# Editing an antibody against a bacterial acetyltransferase

An arginine stands out in the loops of UDP-N-acetylbacillosamine N-acetyltransferase from Fusobacterium perfoetens, its long, charged side chain following a run of small and greasy residues. This protein was the target for an antibody Fv.

Target sequence: MDHDCVIADYTHISIGAHVAGTVNIGECTWIGAGAIVCNNLSICAECMIGAGALVLRNIIDSGTYIGVPAKLKE

Starting antibody: VH: EVQLVQSGAEVKKPGDSLKISCKGSGYNFTYSLTGWVRQKPGKGLEWMGIIYPEYDVTRYSPSSLGQVSISVDKSISTAYLQWSSLKASDTAMYYCARIEFDPDDEDDTNGFQYWGQGTLVTVSS VL: QSVLTQPPSVSAAPGQKVTISCSGSNSNIGLYEVSWYQQLPETAPKLLIYENNKRPSGIPDRFSGSKSGTSATLGITGLQTGDEADYYCGTDDSESPAYVFGTGTKVTVL

Backbone model:
């Protein structure tokens, strides 16, 4: 996890995950193993970021995001 | 018109270094994912890795990790695949390909729609 | 180390139908949309199907795709000699985590 990040309560950042600089992560959000969250992004509360996912844009709707690039799985 | 133009064929010996290129045009290279795919003689397609130029973020296949380097020069819309020490088993056709990605549109194909012409690399002693 | 398994070859006479299976798992085809690629001899691959069953502009409707569970299928009707090629499925995989191609299927027109 890099500098200037804001990580809310009850979050989980799994092994091998990379959270770049100036990232905000909402509460109860899980960052899966090997996932990458790019610079200057916000992830809202109650998200599951799947293993290996590449987050390239802000996540404003709670849910499960998977893939490269990460997309909402519904 | 979207185009990916790759550097020319290479004949090398084991131990040589090599850097091959893929120049993209007709799209926003900086905000597109560029991947490398290899095809050894008589074999299928094998994904090697991908790069997102804006943040210089890379992902490698397990077989490629530590074996090659993927990089970009955003100023000339060019991706690179680089070896520090080639092996005979690196003999293959190498393709670059673009994943269409529009952050404002859910119409992404999620597949490789545009491919370069390929760069044949032959490594023989 | 995910594998998308395809039959090594299929063949049929002109005008007939062939289908090509692509068997995966819950970590790939079960989660993600499947694409199909055609590779004519001596050429770069070409996207044939995306999002499981959609065709890019210029791909005739005799090419079709479907997905069920952890398997995908490419169908080619009205087989023509110009369809002799290798065909690959492809999708993301959450466990690798990587993009993966199928093992490839050679289509032969008899």
């Amino acid at each position: 996890m890099d500098h200037d990040c804001v990580i809310a309560d009850y979050t989980h950042i799994s092994i091998g995950a990379h959270v770049a600089g100036t990232v905000n992560i909402g509460e109860c959000t899980w960052i899966g193993a090997g996932a990458i969250v790019c610079n200057n992004l916000s992830i809202c509360a109650e998200c599951m970021i799947g293993a290996g996912a590449l987050v390239l844009r802000n996540i404003i709707d709670s849910g499960t995001y998977i893939g490269v690039p990460a997309k909402l799985k519904e | 018109e979207v185009q990916l133009v790759q550097s020319g064929a290479e004949v090398k010996k084991p131990g040589d270094s090599l850097k091959i290129s893929c120049k993209g045009s007709g799209y926003n290279f900086t905000y597109s994912l560029t991947g490398w795919v290899r095809q050894k003689p008589g074999k299928g397609l094998e994904w090697m890795g991908i790069i997102y130029p804006e943040y210089d973020v890379t992902r490698y296949s397990p077989s490629s990790l530590g074996q090659v380097s993927i990089s970009v020069d955003k100023s000339i819309s060019t991706a690179y695949l680089q070896w520090s020490s080639l092996k005979a088993s690196d003999t293959a056709m190498y393709y670059c390909a673009r994943i269409e990605f529009d952050p404002d549109d859910e119409d992404d194909t999620n597949g490789f729609q545009y491919w370069g012409q390929g760069t044949l690399v032959t490594v023989s002693s | 180390q995910s594998v998308l398994t395809q039959p090594p070859s299929v063949s049929a006479a002109p005008g007939q139908k062939v289908t090509i299976s692509c068997s995966g798992s819950n970590s790939n085809i079960g989660l993600y949309e499947v694409s199909w690629y055609q590779q004519l001899p001596e050429t770069a691959p070409k996207l044939l199907i995306y999002e499981n069953n959609k065709r890019p502009s210029g791909i005739p409707d005799r090419f079709s795709g479907s997905k069920s569970g952890t398997s995908a299928t490419l169908g080619i009707t009205g087989l023509q000699t110009g369809d002799e090629a290798d065909y690959y499925c492809g999708t993301d995989d959450s466990e690798s985590p990587a993009y993966v191609f199928g093992t490839g299927t050679k289509v032969t027109v008899l």

All structures and binding effects here were computed, and none was tested at the bench. Each variant was built on the best design so far, called the template. Numbering is sequential along each chain.

## Heavy-chain Leu59 and Gln101, light-chain Ala31

The first variant put leucine in place of heavy-chain Arg59, glutamine in place of heavy-chain Phe101 and alanine in place of light-chain Leu31. The starting antibody had no reliable pose from which to read contacts. With these edits adopted, it was predicted to bind much as before. Its placement remained uncertain, and the template stayed.

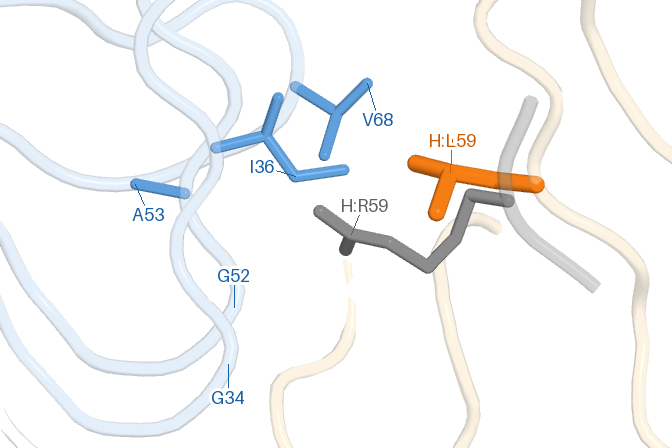
Leucine (orange) in place of heavy-chain Arg59 (gray), with target Gly34, Ile36 and Gly52 (blue). In every panel, a dashed line is a polar contact in that particular model; the text counts only contacts that most of the models share.

## Heavy-chain Gln110, light-chain Phe92

Next came glutamine in place of heavy-chain Asn110 and phenylalanine in place of light-chain Asp92, neither with known contacts. Against the target, this form was predicted to perform better, and it became the template.

A pose emerged, with Gln110 against target Lys71 and Phe92 on target Gly52 and Val68. A ring plausibly suited that nonpolar patch better than a charge, though neither edit was tried alone.

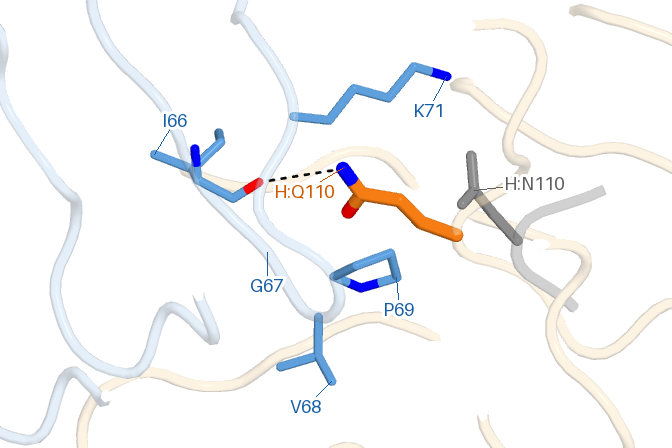
Glutamine in place of heavy-chain Asn110, with target Ile66, Pro69 and Lys71.

## Heavy-chain Val33, Arg55 and Leu110

The heavy chain took valine in place of Leu33, arginine in place of Tyr55 and leucine in place of Gln110. Leu33 had touched target Leu56 and Pro69, Tyr55 target Cys38 and Asn39, and Gln110 target Lys71. In the model, the edits made the antibody far less sticky, and they were dropped. No dependable pose remained, perhaps because several footholds changed at once.

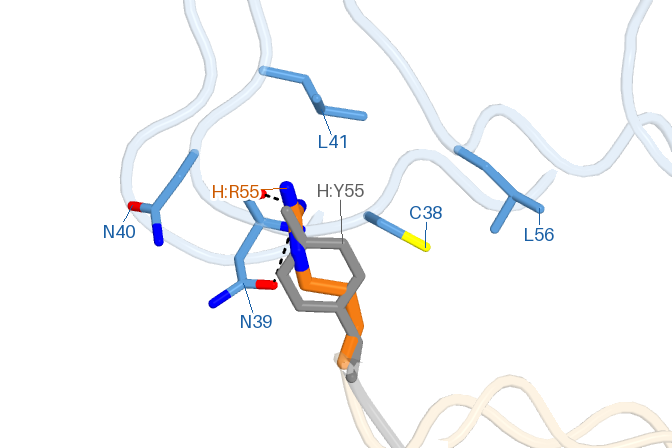
Arginine in place of heavy-chain Tyr55, with target Cys38, Asn39 and Asn40.

## Heavy-chain Glu55 and Ser105

This variant had glutamate in place of heavy-chain Tyr55, which lay against target Cys38 and Asn39, and serine in place of heavy-chain Asp105, which made a backbone hydrogen bond to target Arg57. The thing to know is that the pair weakened the predicted interaction and was discarded. Without a clear pose, neither edit could be singled out.

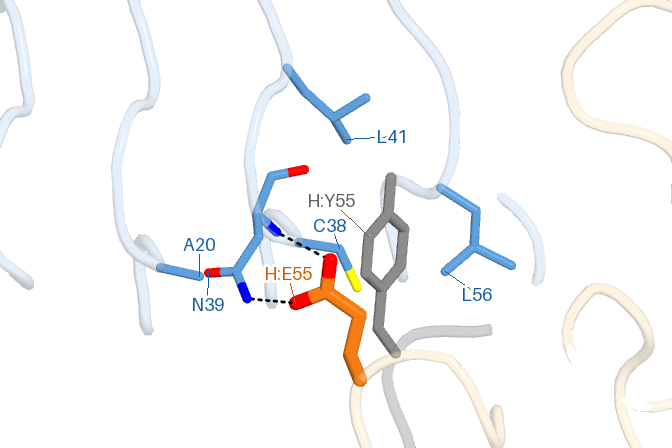
Glutamate in place of heavy-chain Tyr55, with target Cys38, Asn39 and Leu56.

## Heavy-chain Ile57

Isoleucine went in place of heavy-chain Val57, which touched target Cys38. With this edit, the antibody was expected to bind about as before. The larger side chain also reached target Ile36, apparently to little benefit, so valine stayed.

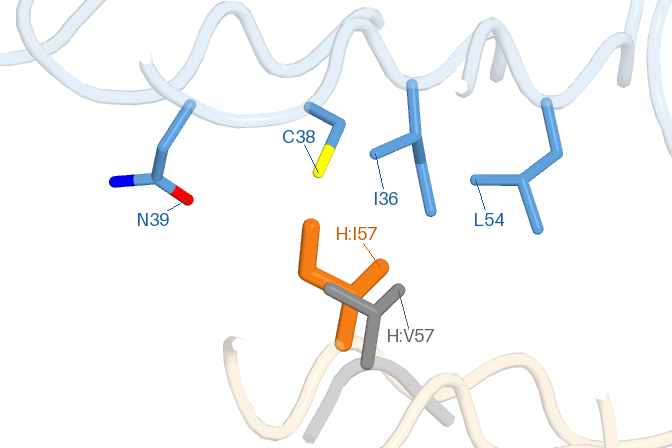
Isoleucine in place of heavy-chain Val57, with target Ile36 and Cys38.

## Heavy-chain Glu52

Glutamate went in place of heavy-chain Tyr52, which rested on target Leu56. This form was predicted to perform worse than the template and had no convincing pose. A charged group was probably a poor partner for leucine, and tyrosine was retained.

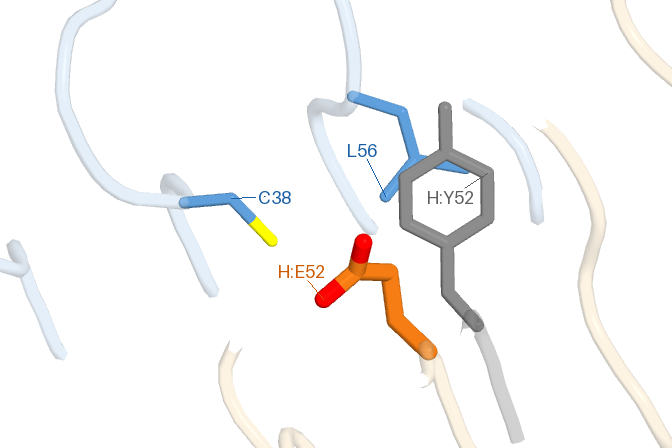
Glutamate in place of heavy-chain Tyr52, with target Cys38 and Leu56.

## Heavy-chain Lys54 and Asn108, light-chain Phe97

This variant put lysine in place of heavy-chain Glu54, asparagine in place of heavy-chain Asp108 and phenylalanine in place of light-chain Pro97. Only Asp108 had steady contacts: a salt bridge with target Arg57 and a backbone hydrogen bond to target Lys71. The edits rendered the modelled antibody stickier, making it the template.

Phe97 covered target Ala33, Gly34, Ala51 and Gly52, small residues that can let a ring lie close. Asn108 hydrogen-bonded to target Arg57, touched target Pro69 and kept the backbone bond, while Lys54 found no steady partner. Elsewhere, heavy-chain Tyr52 gained target Cys38, light-chain Glu33 replaced heavy-chain Gln110 against target Lys71, and light-chain Tyr32 lost a bond to the target's Ala51 backbone. The new ring was a plausible contributor, but its effect was not isolated.

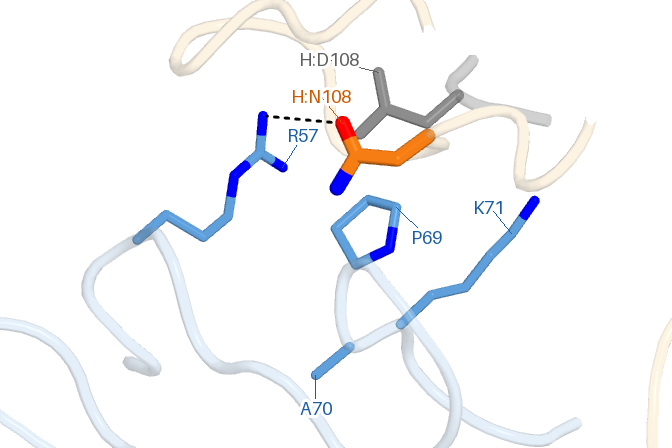
Asparagine in place of heavy-chain Asp108, with target Arg57, Pro69 and Lys71.

## Heavy-chain Glu59, Gln102 and Lys108, light-chain Gln33

The heavy chain received glutamate in place of Arg59, glutamine in place of Asp102 and lysine in place of Asn108, alongside glutamine in place of light-chain Glu33. Arg59 had hydrogen-bonded to the target backbone at Gly34 and Gly52. Asp102 had grazed target Arg57, Asn108 had bonded to it, and Glu33 had formed a salt bridge with target Lys71.

The upshot was a much weaker predicted interaction, and the template stood. No reliable pose survived. Glutamate cannot donate hydrogen bonds as arginine does, and removing acids while adding lysine probably suited the target's positive residues badly.

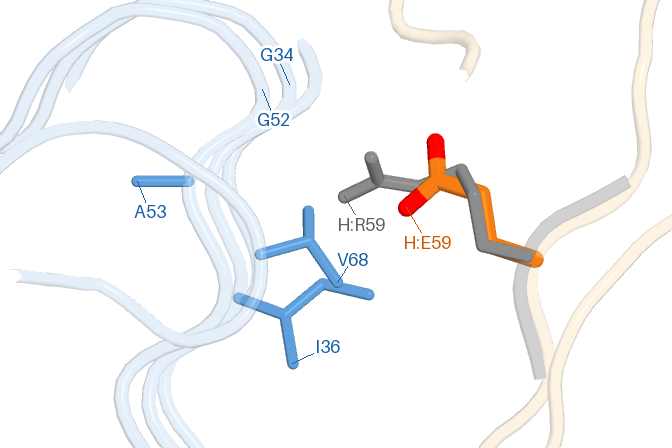
Glutamate in place of heavy-chain Arg59, laid onto the earlier pose, with target Gly34 and Gly52.

## Heavy-chain Phe52, Gln108 and Leu110

Here the heavy chain carried phenylalanine in place of Tyr52, glutamine in place of Asn108 and leucine in place of Gln110. Tyr52 had touched target Cys38 and Leu56, Asn108 had bonded to target Arg57 and Lys71, and Gln110 to the target backbone at Ile66 and Pro69. Once edited, the antibody was predicted to bind far more loosely, and the variant was set aside.

Phe52 kept only target Leu56, Gln108 merely brushed target Arg57, and Leu110 skimmed target Lys71. Heavy-chain Tyr55 also lost its bond to target Asn40. The missing hydrogen bonds likely explained much of the drop.

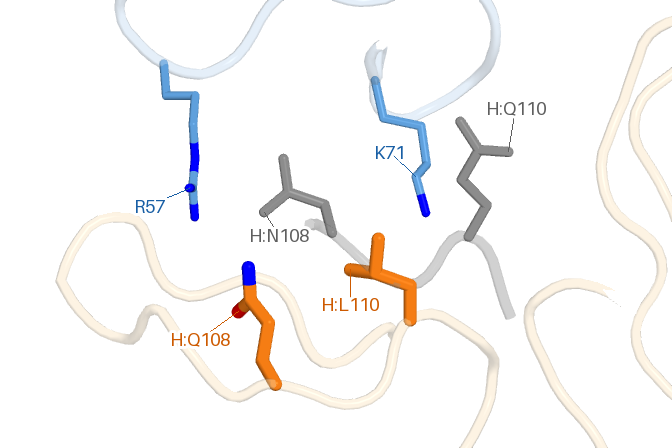
Leucine and glutamine in place of heavy-chain Gln110 and Asn108, with the old binder laid onto the new pose beside target Arg57 and Lys71.

## Heavy-chain Trp101, light-chain Gln32

Tryptophan went in place of heavy-chain Phe101, which lay on target Leu56, Arg57 and Pro69, and glutamine in place of light-chain Tyr32, which lay on target Ile66 and Gly67. This form's predicted performance was on a par with the template, which stayed.

Trp101 kept the same partners, suggesting that either ring fitted, while Gln32 only grazed its neighbours. Contacts gained and lost elsewhere may have balanced out.

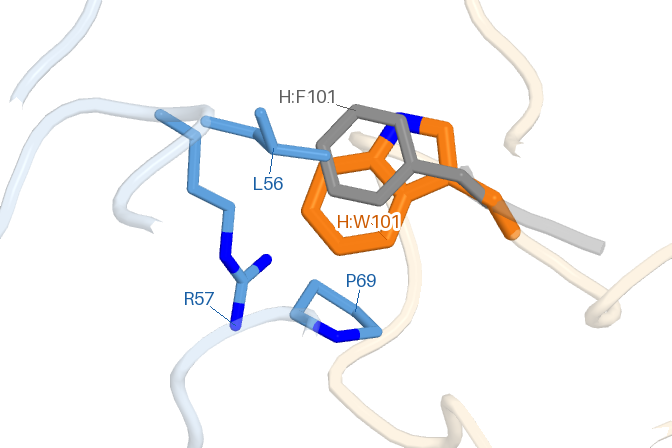
Tryptophan in place of heavy-chain Phe101, with target Leu56, Arg57 and Pro69.

## Heavy-chain Lys101, Thr103 and Thr105

The heavy chain took lysine in place of Phe101 and threonine in place of both Pro103 and Asp105. All three had met target Arg57, through packing, a glancing touch and a backbone hydrogen bond respectively. The edits left the modelled antibody less sticky and were not kept.

Lys101 brought a positive charge near target Arg57, neither threonine made steady contact, and light-chain Glu33 lost its packing against target Lys71. Trading aromatic packing for repulsion probably contributed.

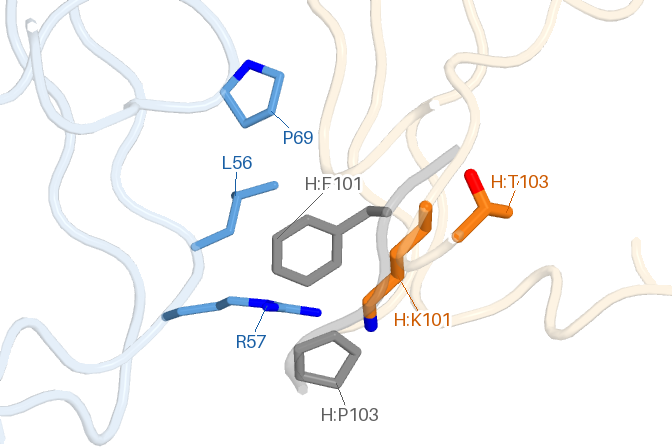
Lysine and threonine in place of heavy-chain Phe101 and Pro103, with target Leu56, Arg57 and Pro69.

## Heavy-chain Arg33, Glu103 and Thr107, light-chain Leu92

The heavy-chain edits were arginine in place of Leu33, glutamate in place of Pro103 and threonine in place of Asp107, joined by leucine in place of light-chain Phe92. Leu33 had nestled against target Leu56 and Pro69, and Phe92 against target Gly52 and Val68. Pro103 and Asp107 had only brushed target Arg57 and Lys71, respectively.

What mattered was that the set greatly weakened the predicted interaction, so it was dropped. No trustworthy pose showed why, though arginine may have fitted poorly among nonpolar residues.

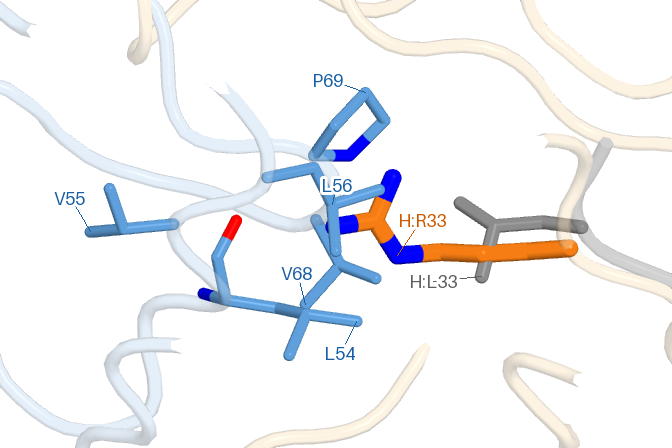
Arginine in place of heavy-chain Leu33, laid onto the earlier pose, with target Leu56 and Pro69.

## Light-chain Ser98

Serine went in place of light-chain Ala98, which had no lasting contact with the target. Once it was adopted, the antibody was predicted to bind more tightly and became the template. Serine had no steady partner either, so contacts did not explain the gain.

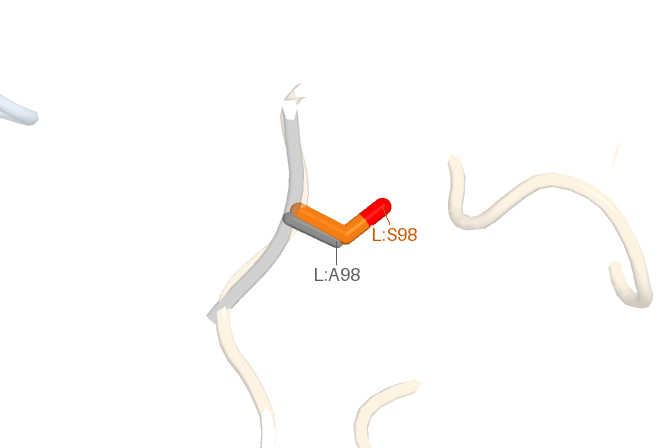
Serine in place of light-chain Ala98, with no target residue close enough to draw.

## Heavy-chain Glu55, Ala111 and Tyr112, light-chain Ala56

The heavy chain received glutamate in place of Tyr55, alanine in place of Gly111 and tyrosine in place of Phe112, with alanine in place of light-chain Pro56. Only Tyr55 had steadily engaged the target, touching its Cys38 and Asn39 and hydrogen-bonding to its Asn40. This form was predicted to outperform the template and replaced it.

Glu55 kept the packing and bonded to target Asn39 instead, while the others made no steady contact. The same glutamate had appeared in a losing variant, so its value may have depended on context, or its companions may have driven either result.

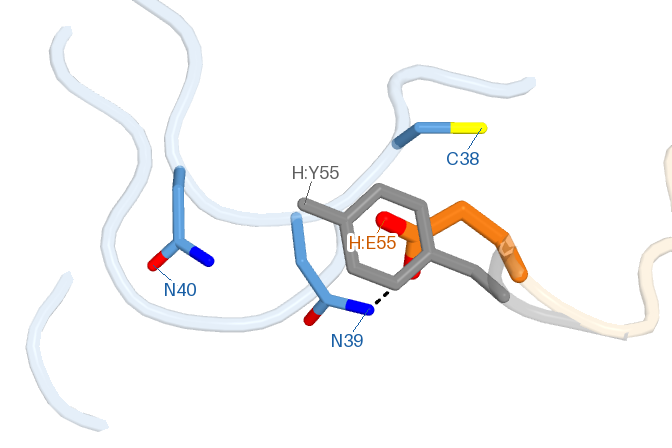
Glutamate in place of heavy-chain Tyr55, with target Cys38, Asn39 and Asn40.

## Heavy-chain Asp103, light-chain Arg31

Aspartate went in place of heavy-chain Pro103, which grazed target Arg57, and arginine in place of light-chain Leu31, which grazed target Ile66 and Lys73. In the model, the antibody was about as sticky as before, and the template stayed. Both positions remained peripheral, probably limiting their influence, although heavy-chain Asp102 lost a backbone hydrogen bond to target Arg57.

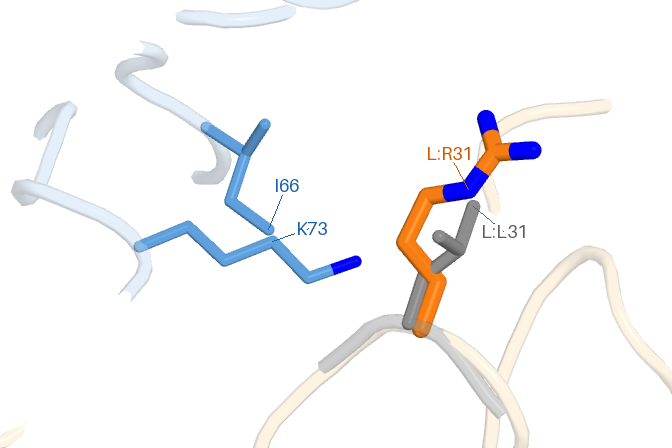
Arginine in place of light-chain Leu31, with target Ile66 and Lys73.

## The edits carried forward

The best design carried heavy-chain Lys54, Glu55, Asn108, Gln110, Ala111 and Tyr112, with light-chain Ala56, Phe92, Phe97 and Ser98. Its predicted binding was far better than the starting antibody's, with moderate confidence in the interface.

Final antibody: VH: EVQLVQSGAEVKKPGDSLKISCKGSGYNFTYSLTGWVRQKPGKGLEWMGIIYPKEDVTRYSPSSLGQVSISVDKSISTAYLQWSSLKASDTAMYYCARIEFDPDDEDNTQAYQYWGQGTLVTVSS VL: QSVLTQPPSVSAAPGQKVTISCSGSNSNIGLYEVSWYQQLPETAPKLLIYENNKRASGIPDRFSGSKSGTSATLGITGLQTGDEADYYCGTFDSESFSYVFGTGTKVTVL

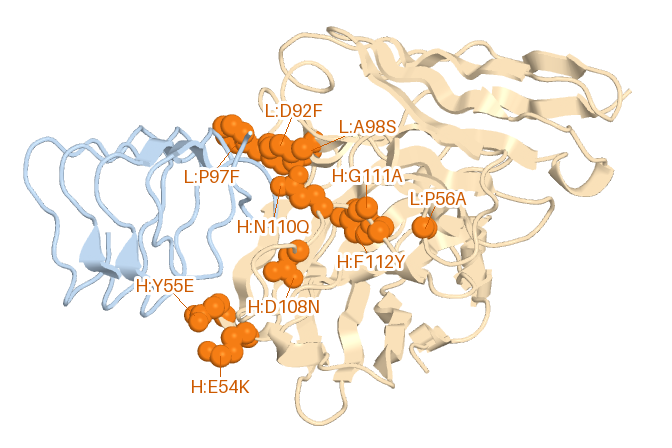
The final complex, with the target pale blue, the antibody pale orange and changed side chains as orange spheres.

## What the predictions favored

The predictions favored nonpolar or aromatic side chains at heavy-chain 33, 52 and 101, around target Leu56 and Pro69. They also favored phenylalanines at light-chain 92 and 97, covering target Val68 and the nearby alanines and glycines.

Polar contacts completed the interface. Heavy-chain Arg59 and Gln110 hydrogen-bonded to the target backbone, heavy-chain Glu55 bonded to target Asn39, and heavy-chain Asp102 and Asp105 made backbone bonds to target Arg57. Light-chain Glu33 and Glu51 supplied negative charges for target Lys71.

The models argued against charges at heavy-chain 33 or 52, lysine near target Arg57, and losing the hydrogen-bond donors at heavy-chain 59 and 110. Only the warning at position 52 rested on an isolated edit, glutamate; the rest were inferred from combinations.